# Minibinder substitutions against a TY-Chap N-terminal domain-containing protein

The target is a TY-Chap N-terminal domain-containing protein from Actinoplanes.

Target sequence: MSADGWDRLAAEIAGMVPSLADGDTLIVRARPYFVQMQQLPDHLQVEAIADEFLPEDRRLTARDRQHMVELGWRPPPEPELGDNWECPFPWPLSSADAARVGELFVRTLREVHGATDPAGLVRESFNALGGRG

Starting minibinder sequence: SLKEEFIEAAKNRKGLKKFRKKVAKKVQEGEVSDFDKEEVIKEARILFQTANVPLRKEILNIYTILSN

Modelled complex:
Amino acid sequence: MSADGWDRLAAEIAGMVPSLADGDTLIVRARPYFVQMQQLPDHLQVEAIADEFLPEDRRLTARDRQHMVELGWRPPPEPELGDNWECPFPWPLSSADAARVGELFVRTLREVHGATDPAGLVRESFNALGGRG
Amino acid sequence: SLKEEFIEAAKNRKGLKKFRKKVAKKVQEGEVSDFDKEEVIKEARILFQTANVPLRKEILNIYTILSN
């Protein structure tokens, strides 16, 4: 069940991202953690919560941070300012990149953030510019 | 007010990063009321519409931590 539900979530994200309009935003939360995306004019900006925004006892271990890098995340560029982990994707996306976005969301939430059930995730989506796609 | 601080900070990317760091610390310490969170969240939705790309990234990050 849980592995099957994670595969479905990855596929759902991979299926939606090729059609995103400028300003389209998705936030997926496994509290206190999140992974989010925002479609910008020339790239898809994908981010994950930085340690600065986590309770002390929920911050990533050194092994967790290594796992983030292995998944493809860039370490926060200005950690002293509280930047998130980043993984920008050039736009338009290839089908391989779309699949990779889906896997990145799911593997981060599941394998680093420790979410056990995709049904328990809280998802929020909107267009930041006020439009609809 | 926290909203007024946010609006002032939103004039440039660096200001927003400093604001986010300050607010994140206050949220962790329980020093931001639900009212203040909601005011800033509403203002973030307005500011997105006129912000340039670097600012849109920072505004989203503030939105997300306050709505968490």

All structures and changes in binding described here are computed from a model of the interface, and none is measured.

## Helix 4 and the target's strands

The first candidate carries Arg56→Val in binder helix 4, and predicted binding is essentially unchanged. The arginine forms a salt bridge with target Asp22, makes a backbone hydrogen bond to Gln38 and rests against Leu129. Valine keeps only the Leu129 contact, while binder Lys57 gains a salt bridge to target Glu47 that may offset the loss. The parent sequence, meaning the best design so far, stays as it is.

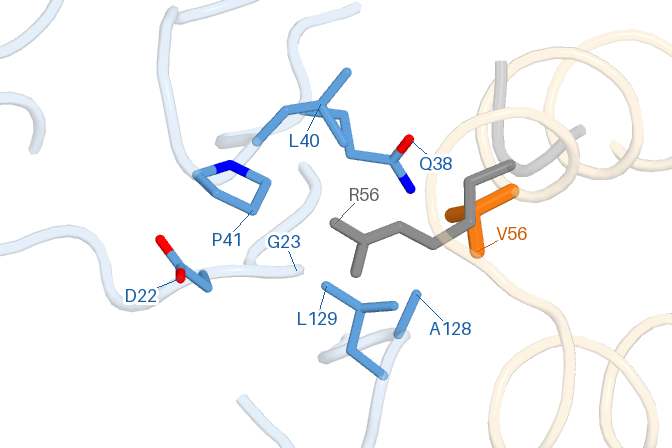
Arg56→Val, with the old side chain in gray, the new one in orange and target residues including Asp22, Gln38 and Leu129 in blue. Here and below, any dashes link polar atoms that lie close in one sampled model; the discussion ignores those that don't recur across predictions.

Tyr63→Leu, further along helix 4, brings a large predicted loss. Tyrosine lies against target Ile27, Glu124 and Phe126 and hydrogen-bonds to Glu124, whereas leucine only grazes Phe126. A shorter side chain with no ring or hydroxyl probably cannot span this patch. Tyr63 stays.

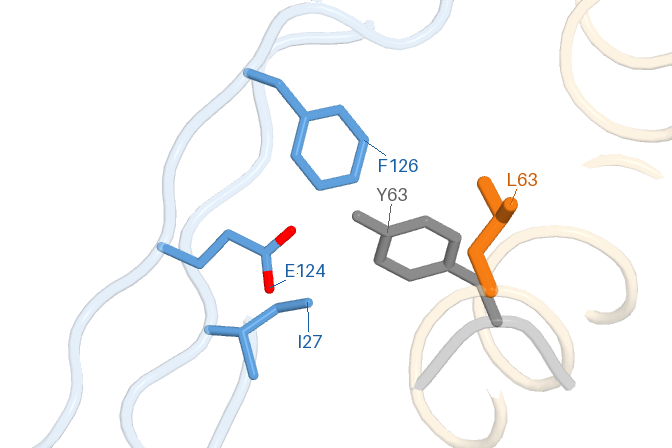
Tyr63→Leu beside target Ile27, Glu124 and Phe126.

With Gln28→Glu + Asn68→Ile, the design is a poorer predicted binder. In helix 2, Gln28 hydrogen-bonds to the backbone of target Glu52, while glutamate merely brushes Pro55. At the binder's C-terminus, Asn68 bonds to target Arg29 and the Pro32 backbone, which the nonpolar isoleucine side chain cannot do. Both positions lose polar contacts, so either could be responsible, and neither substitution is kept.

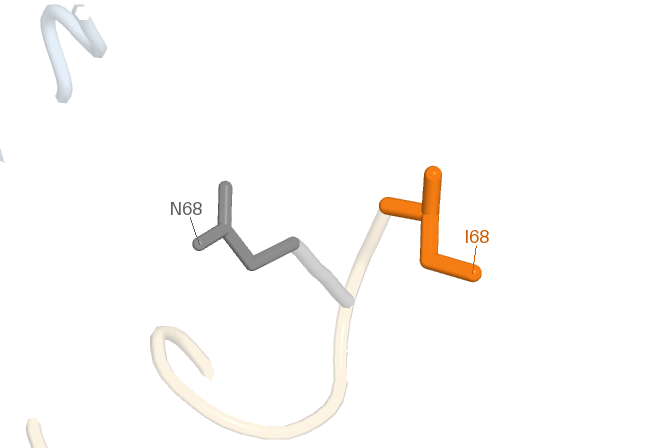
Asn68→Ile, with the old binder laid onto the new pose and no target residue near enough to draw.

Gln28→Arg + Arg56→Ala is expected to be a much weaker binder. Arg28 touches target Glu52 but lacks the glutamine's hydrogen bond. Ala56 gives up the salt bridge to target Asp22 and scarcely reaches Gln38 and Leu129. New salt bridges from binder Arg45 and Lys57 do not rescue the candidate, which is dropped. Since valine is tolerated at 56, alanine may be too small, but Arg28 could also be the cause.

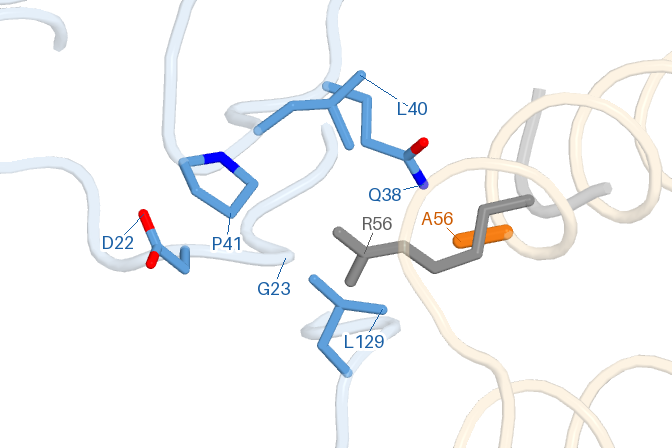
Arg56→Ala among target residues including Asp22, Gln38 and Leu129.

Arg56→Val + Lys57→Val comes out about level with the parent sequence and is not adopted. The salt bridge to target Asp22 goes again, though Val56 sits against Gln38 and Leu129. Val57 keeps the lysine's contact with target Leu40 and loses the one with Gln45. Nonpolar packing appears able to stand in for both positive charges.

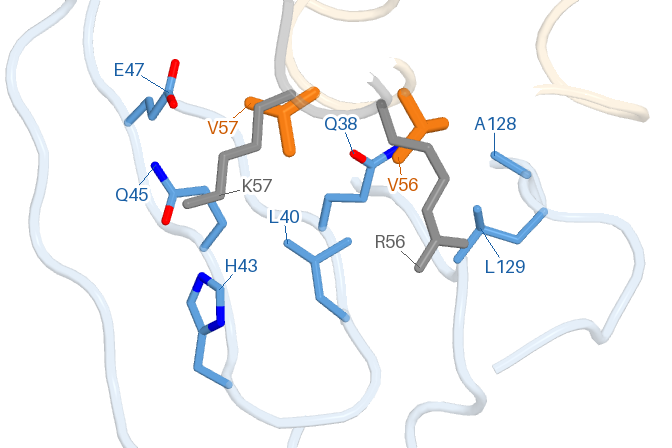
Arg56→Val + Lys57→Val near target Gln38, Leu40, Gln45 and Leu129.

Lys57→Pro gives a predicted gain and enters the parent sequence. Proline touches the same target residues as lysine, Leu40 and Gln45. Next to it, binder Arg56 trades its backbone hydrogen bond to target Gln38 for contact with Leu40, and binder Arg20 gains a bond to the backbone of target Leu81. The rigid ring may settle helix 4 into a slightly different position, but its own contacts do not explain the gain.

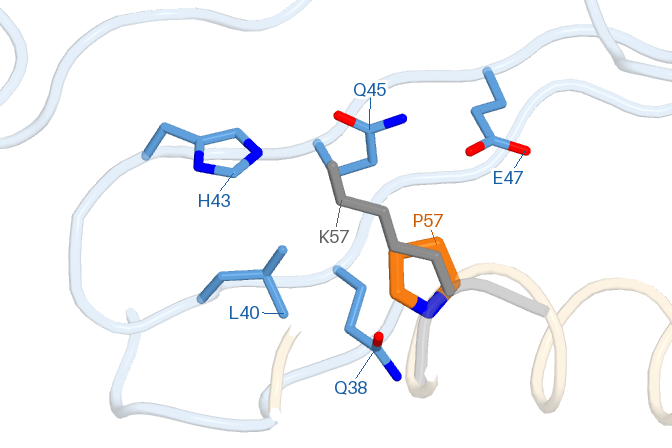
Lys57→Pro with target residues including Leu40, Gln45 and Glu47.

## Helix 3 and the surface around target Phe126

Arg45→Phe in helix 3 makes no real difference to predicted binding. Arginine touches target Phe126, and phenylalanine extends that contact to Ala128, Gly131 and Arg132. Binder Glu38 also gains a salt bridge to target Arg132. These additions lie toward the target's glycine-rich chain end, which may be too mobile to offer much. Arg45 is retained.

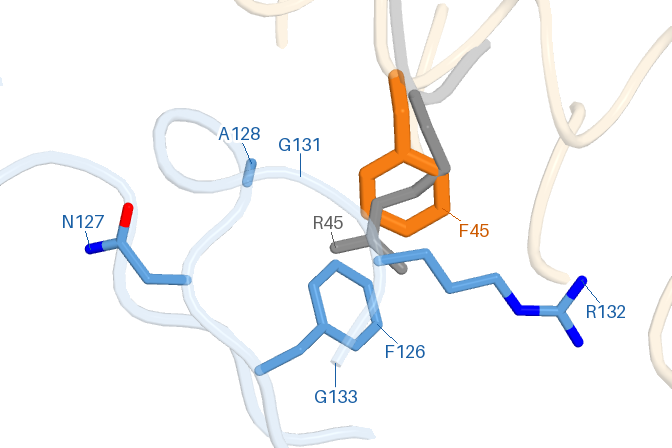
Arg45→Phe alongside target Phe126, Ala128, Gly131 and Arg132.

The candidate with Phe48→Met + Gln49→Lys is a better predicted binder, and both substitutions carry forward. Like the residues they replace in helix 3, Met48 lies on target Phe126 and Ala128, and Lys49 on target Leu129. The only added contact is between binder Arg56 and target Gln38. Flexible methionine might fit more comfortably, or lysine might suit the target's overall negative charge, but the contacts leave the reason open and neither substitution is tested alone.

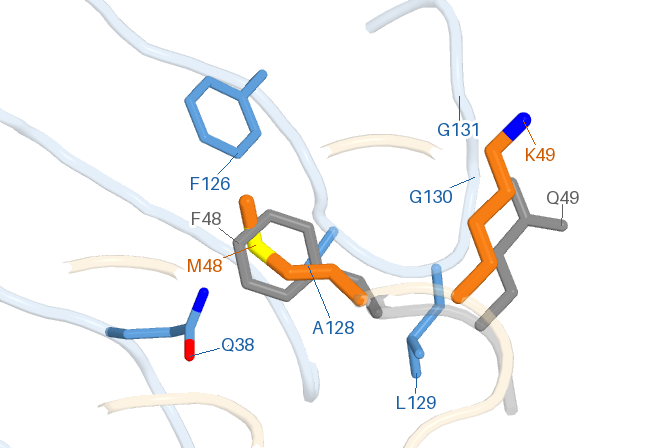
Phe48→Met + Gln49→Lys beside target Phe126, Ala128 and Leu129.

A large predicted loss follows Arg45→Met + Tyr63→Leu, and the pair is discarded. Methionine preserves the arginine's contact with target Phe126. Leu63 again loses target Ile27 and Glu124 and hardly meets Phe126. Because Tyr63→Leu causes a large loss by itself, it is the likely cause here too.

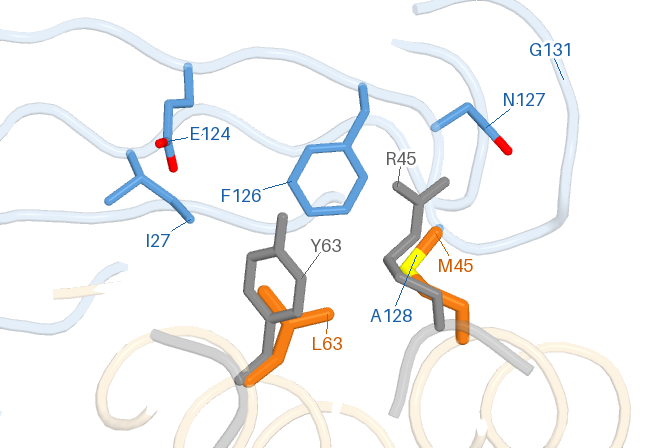
Arg45→Met + Tyr63→Leu with target residues including Ile27, Glu124 and Phe126.

## Helix 2, the target's loops and the neighboring strands

Gln28→Leu + Arg45→Lys leaves predicted binding about where it is. In the current parent sequence, Gln28 hydrogen-bonds to the backbone of target Glu52 and Leu54. Leucine instead nestles against target Phe53, Leu54 and Pro55, apparently an even exchange of polar bonds for packing. Lys45 keeps both the positive charge and the contact with target Phe126. Neither is taken up.

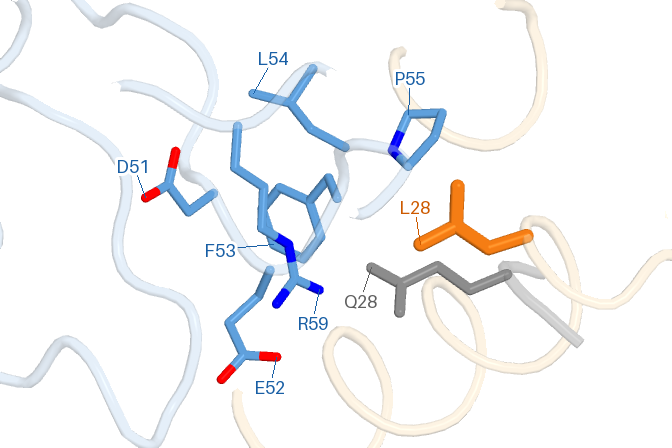
Gln28→Leu next to target Glu52, Phe53, Leu54 and Pro55.

Lys21→Val, in helix 2, is neutral in the prediction and is not kept. The lysine's hydrogen bond to the backbone of target Glu80 gives way to a nonpolar contact with Leu81. Binder Glu58 also no longer sits near the like-charged target Asp83. These small changes seem to cancel out.

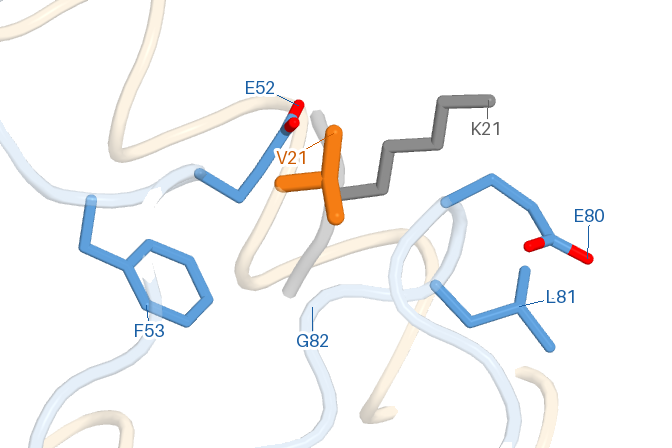
Lys21→Val near target Glu80, Leu81 and Gly82.

Lys49→Leu + Tyr63→Trp yields a far poorer predicted binder and is set aside. Leu49 still touches target Leu129. Tryptophan keeps the tyrosine's contact with target Phe126 but loses Ile27 and Glu124, including the hydrogen bond, and binder Arg45 and Met48 both come off target Phe126. The substitutions are not separated, but the resemblance to the Leu63 candidates suggests that this site needs tyrosine's particular shape and hydroxyl.

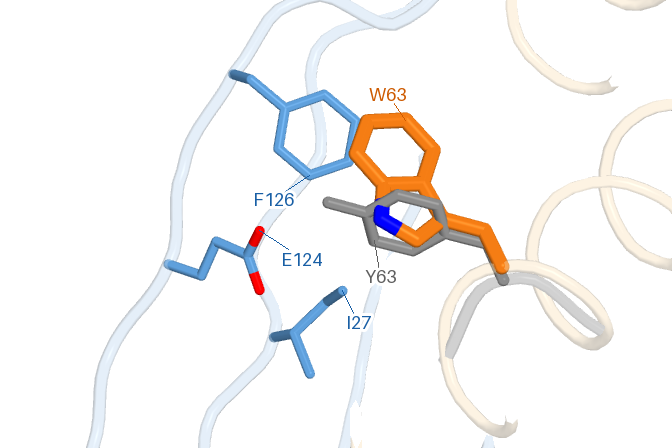
Tyr63→Trp beside target Ile27, Glu124 and Phe126.

With Arg20→Ala in helix 2, the candidate is expected to be a stronger binder, and it becomes the parent sequence. Arginine touches target Phe53, hydrogen-bonds to the backbone of Leu81 and Gly82, and forms a salt bridge with Asp83. Alanine keeps only the Phe53 contact. Binder Asn61 also loses hydrogen bonds to target Gln36 and Glu47, and binder Lys17 loses a salt bridge to target Glu78.

In return, binder Lys17 settles against target Gly82 and Asp83, and binder Lys21 against target Glu52. Removing a long side chain may let helix 2 sit more snugly. Exposed polar bonds also compete with water, so they can be worth less than they appear.

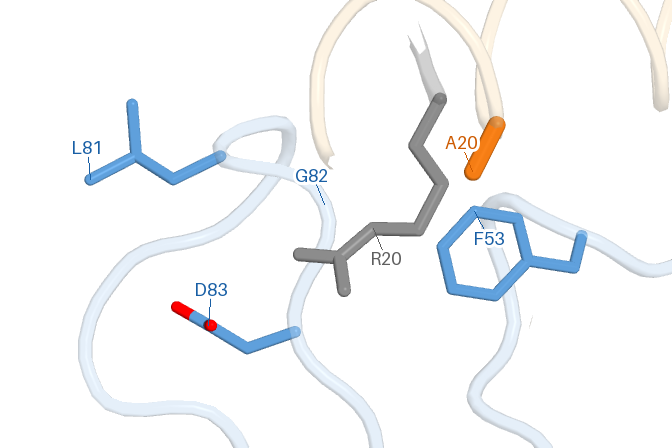
Arg20→Ala with target Phe53, Leu81, Gly82 and Asp83.

Gln28→His produces neither a predicted gain nor a loss. Glutamine now hydrogen-bonds to the backbone of target Phe53 and touches Pro55. Histidine does both and also leans on target Phe53 and Leu54. As with leucine, extra packing here seems to add little, and Gln28 stays.

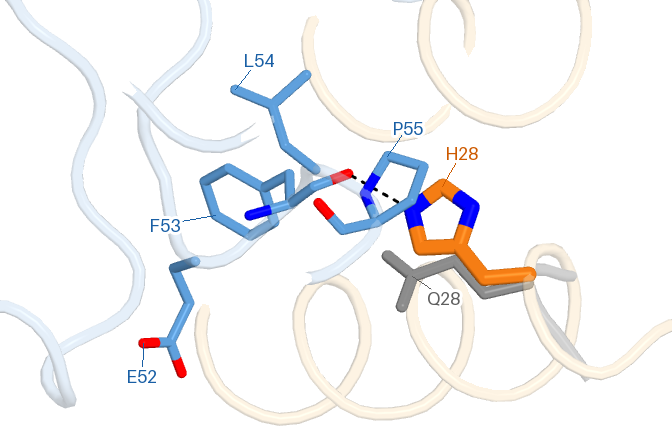
Gln28→His next to target Glu52, Phe53, Leu54 and Pro55.

Pro57→Val + Leu60→Tyr, both in helix 4, results in a predicted loss. Valine touches target Leu40 where proline touches Gln45. Tyrosine keeps the leucine's contacts with target Thr25, Gln36 and Gln38, and adds Ile27 and a hydrogen bond to the Met37 backbone. These richer contacts do not explain the outcome. Losing the proline or accommodating a bulkier ring could each be costly, and the parent sequence is unchanged.

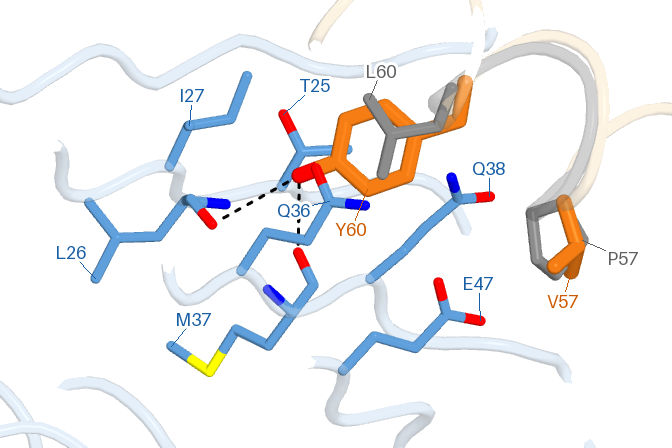
Pro57→Val + Leu60→Tyr among target residues including Thr25, Ile27, Gln36, Met37 and Gln38.

Ala24→Val in helix 2 is predicted to bind about as well as the parent sequence. Both side chains rest on target Phe53, but with valine present, binder Gln28 loses its bond to that residue's backbone and its contact with target Pro55. The added bulk seems tolerated without benefit, so Ala24 remains.

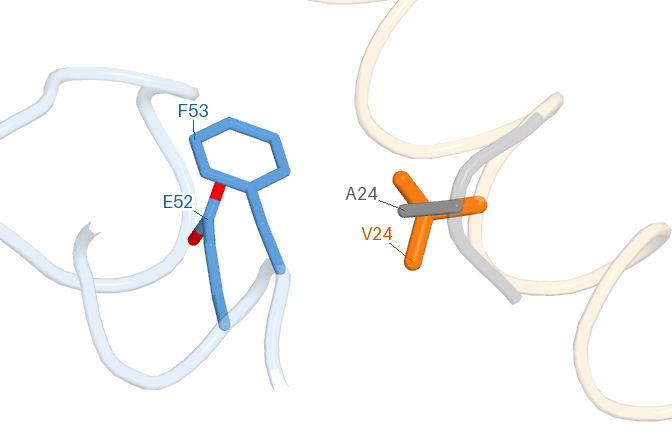
Ala24→Val beside target Glu52 and Phe53.

## The whole interface

The best design carries Arg20→Ala + Phe48→Met + Gln49→Lys + Lys57→Pro. It is expected to be a much stronger binder than the starting sequence, and its interface is modelled with confidence.

Final sequence: SLKEEFIEAAKNRKGLKKFAKKVAKKVQEGEVSDFDKEEVIKEARILMKTANVPLRPEILNIYTILSN

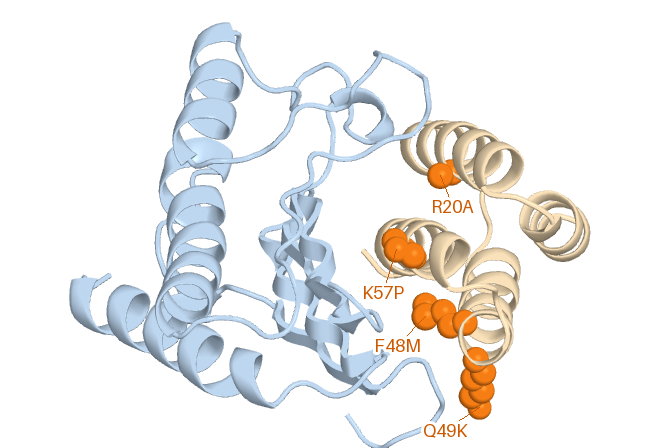
The final complex, with the target in pale blue, the binder in pale orange and the side chains that differ from the start as orange spheres.

The predictions favor a binder that lays helix 4 across the target's strands. The clearest preference is for tyrosine at binder position 63, covering target Ile27 and Phe126 and hydrogen-bonding to Glu124. Binder Leu60 and Thr64 continue this surface around target Gln36, although neither is varied alone. Proline is favored over lysine at 57.

On either side, the predictions favor modest packing. In helix 2, alanine is preferred to arginine at 20 and is sufficient at 24, both facing target Phe53. In helix 3, Met48 and Lys49 are favored as a pair against target Phe126, Ala128 and Leu129. Binder positions 21, 28, 45 and 56 each accept some alternatives that maintain contact with the target, without a predicted gain.

The main thing to avoid is replacing binder Tyr63, since every candidate with leucine or tryptophan there shows a large predicted loss. The predictions also disfavor the binder combinations Glu28 with Ile68, Arg28 with Ala56, and Val57 with Tyr60. Across this surface, they appear to reward side chains that fit the available space more than added bulk or extra salt bridges.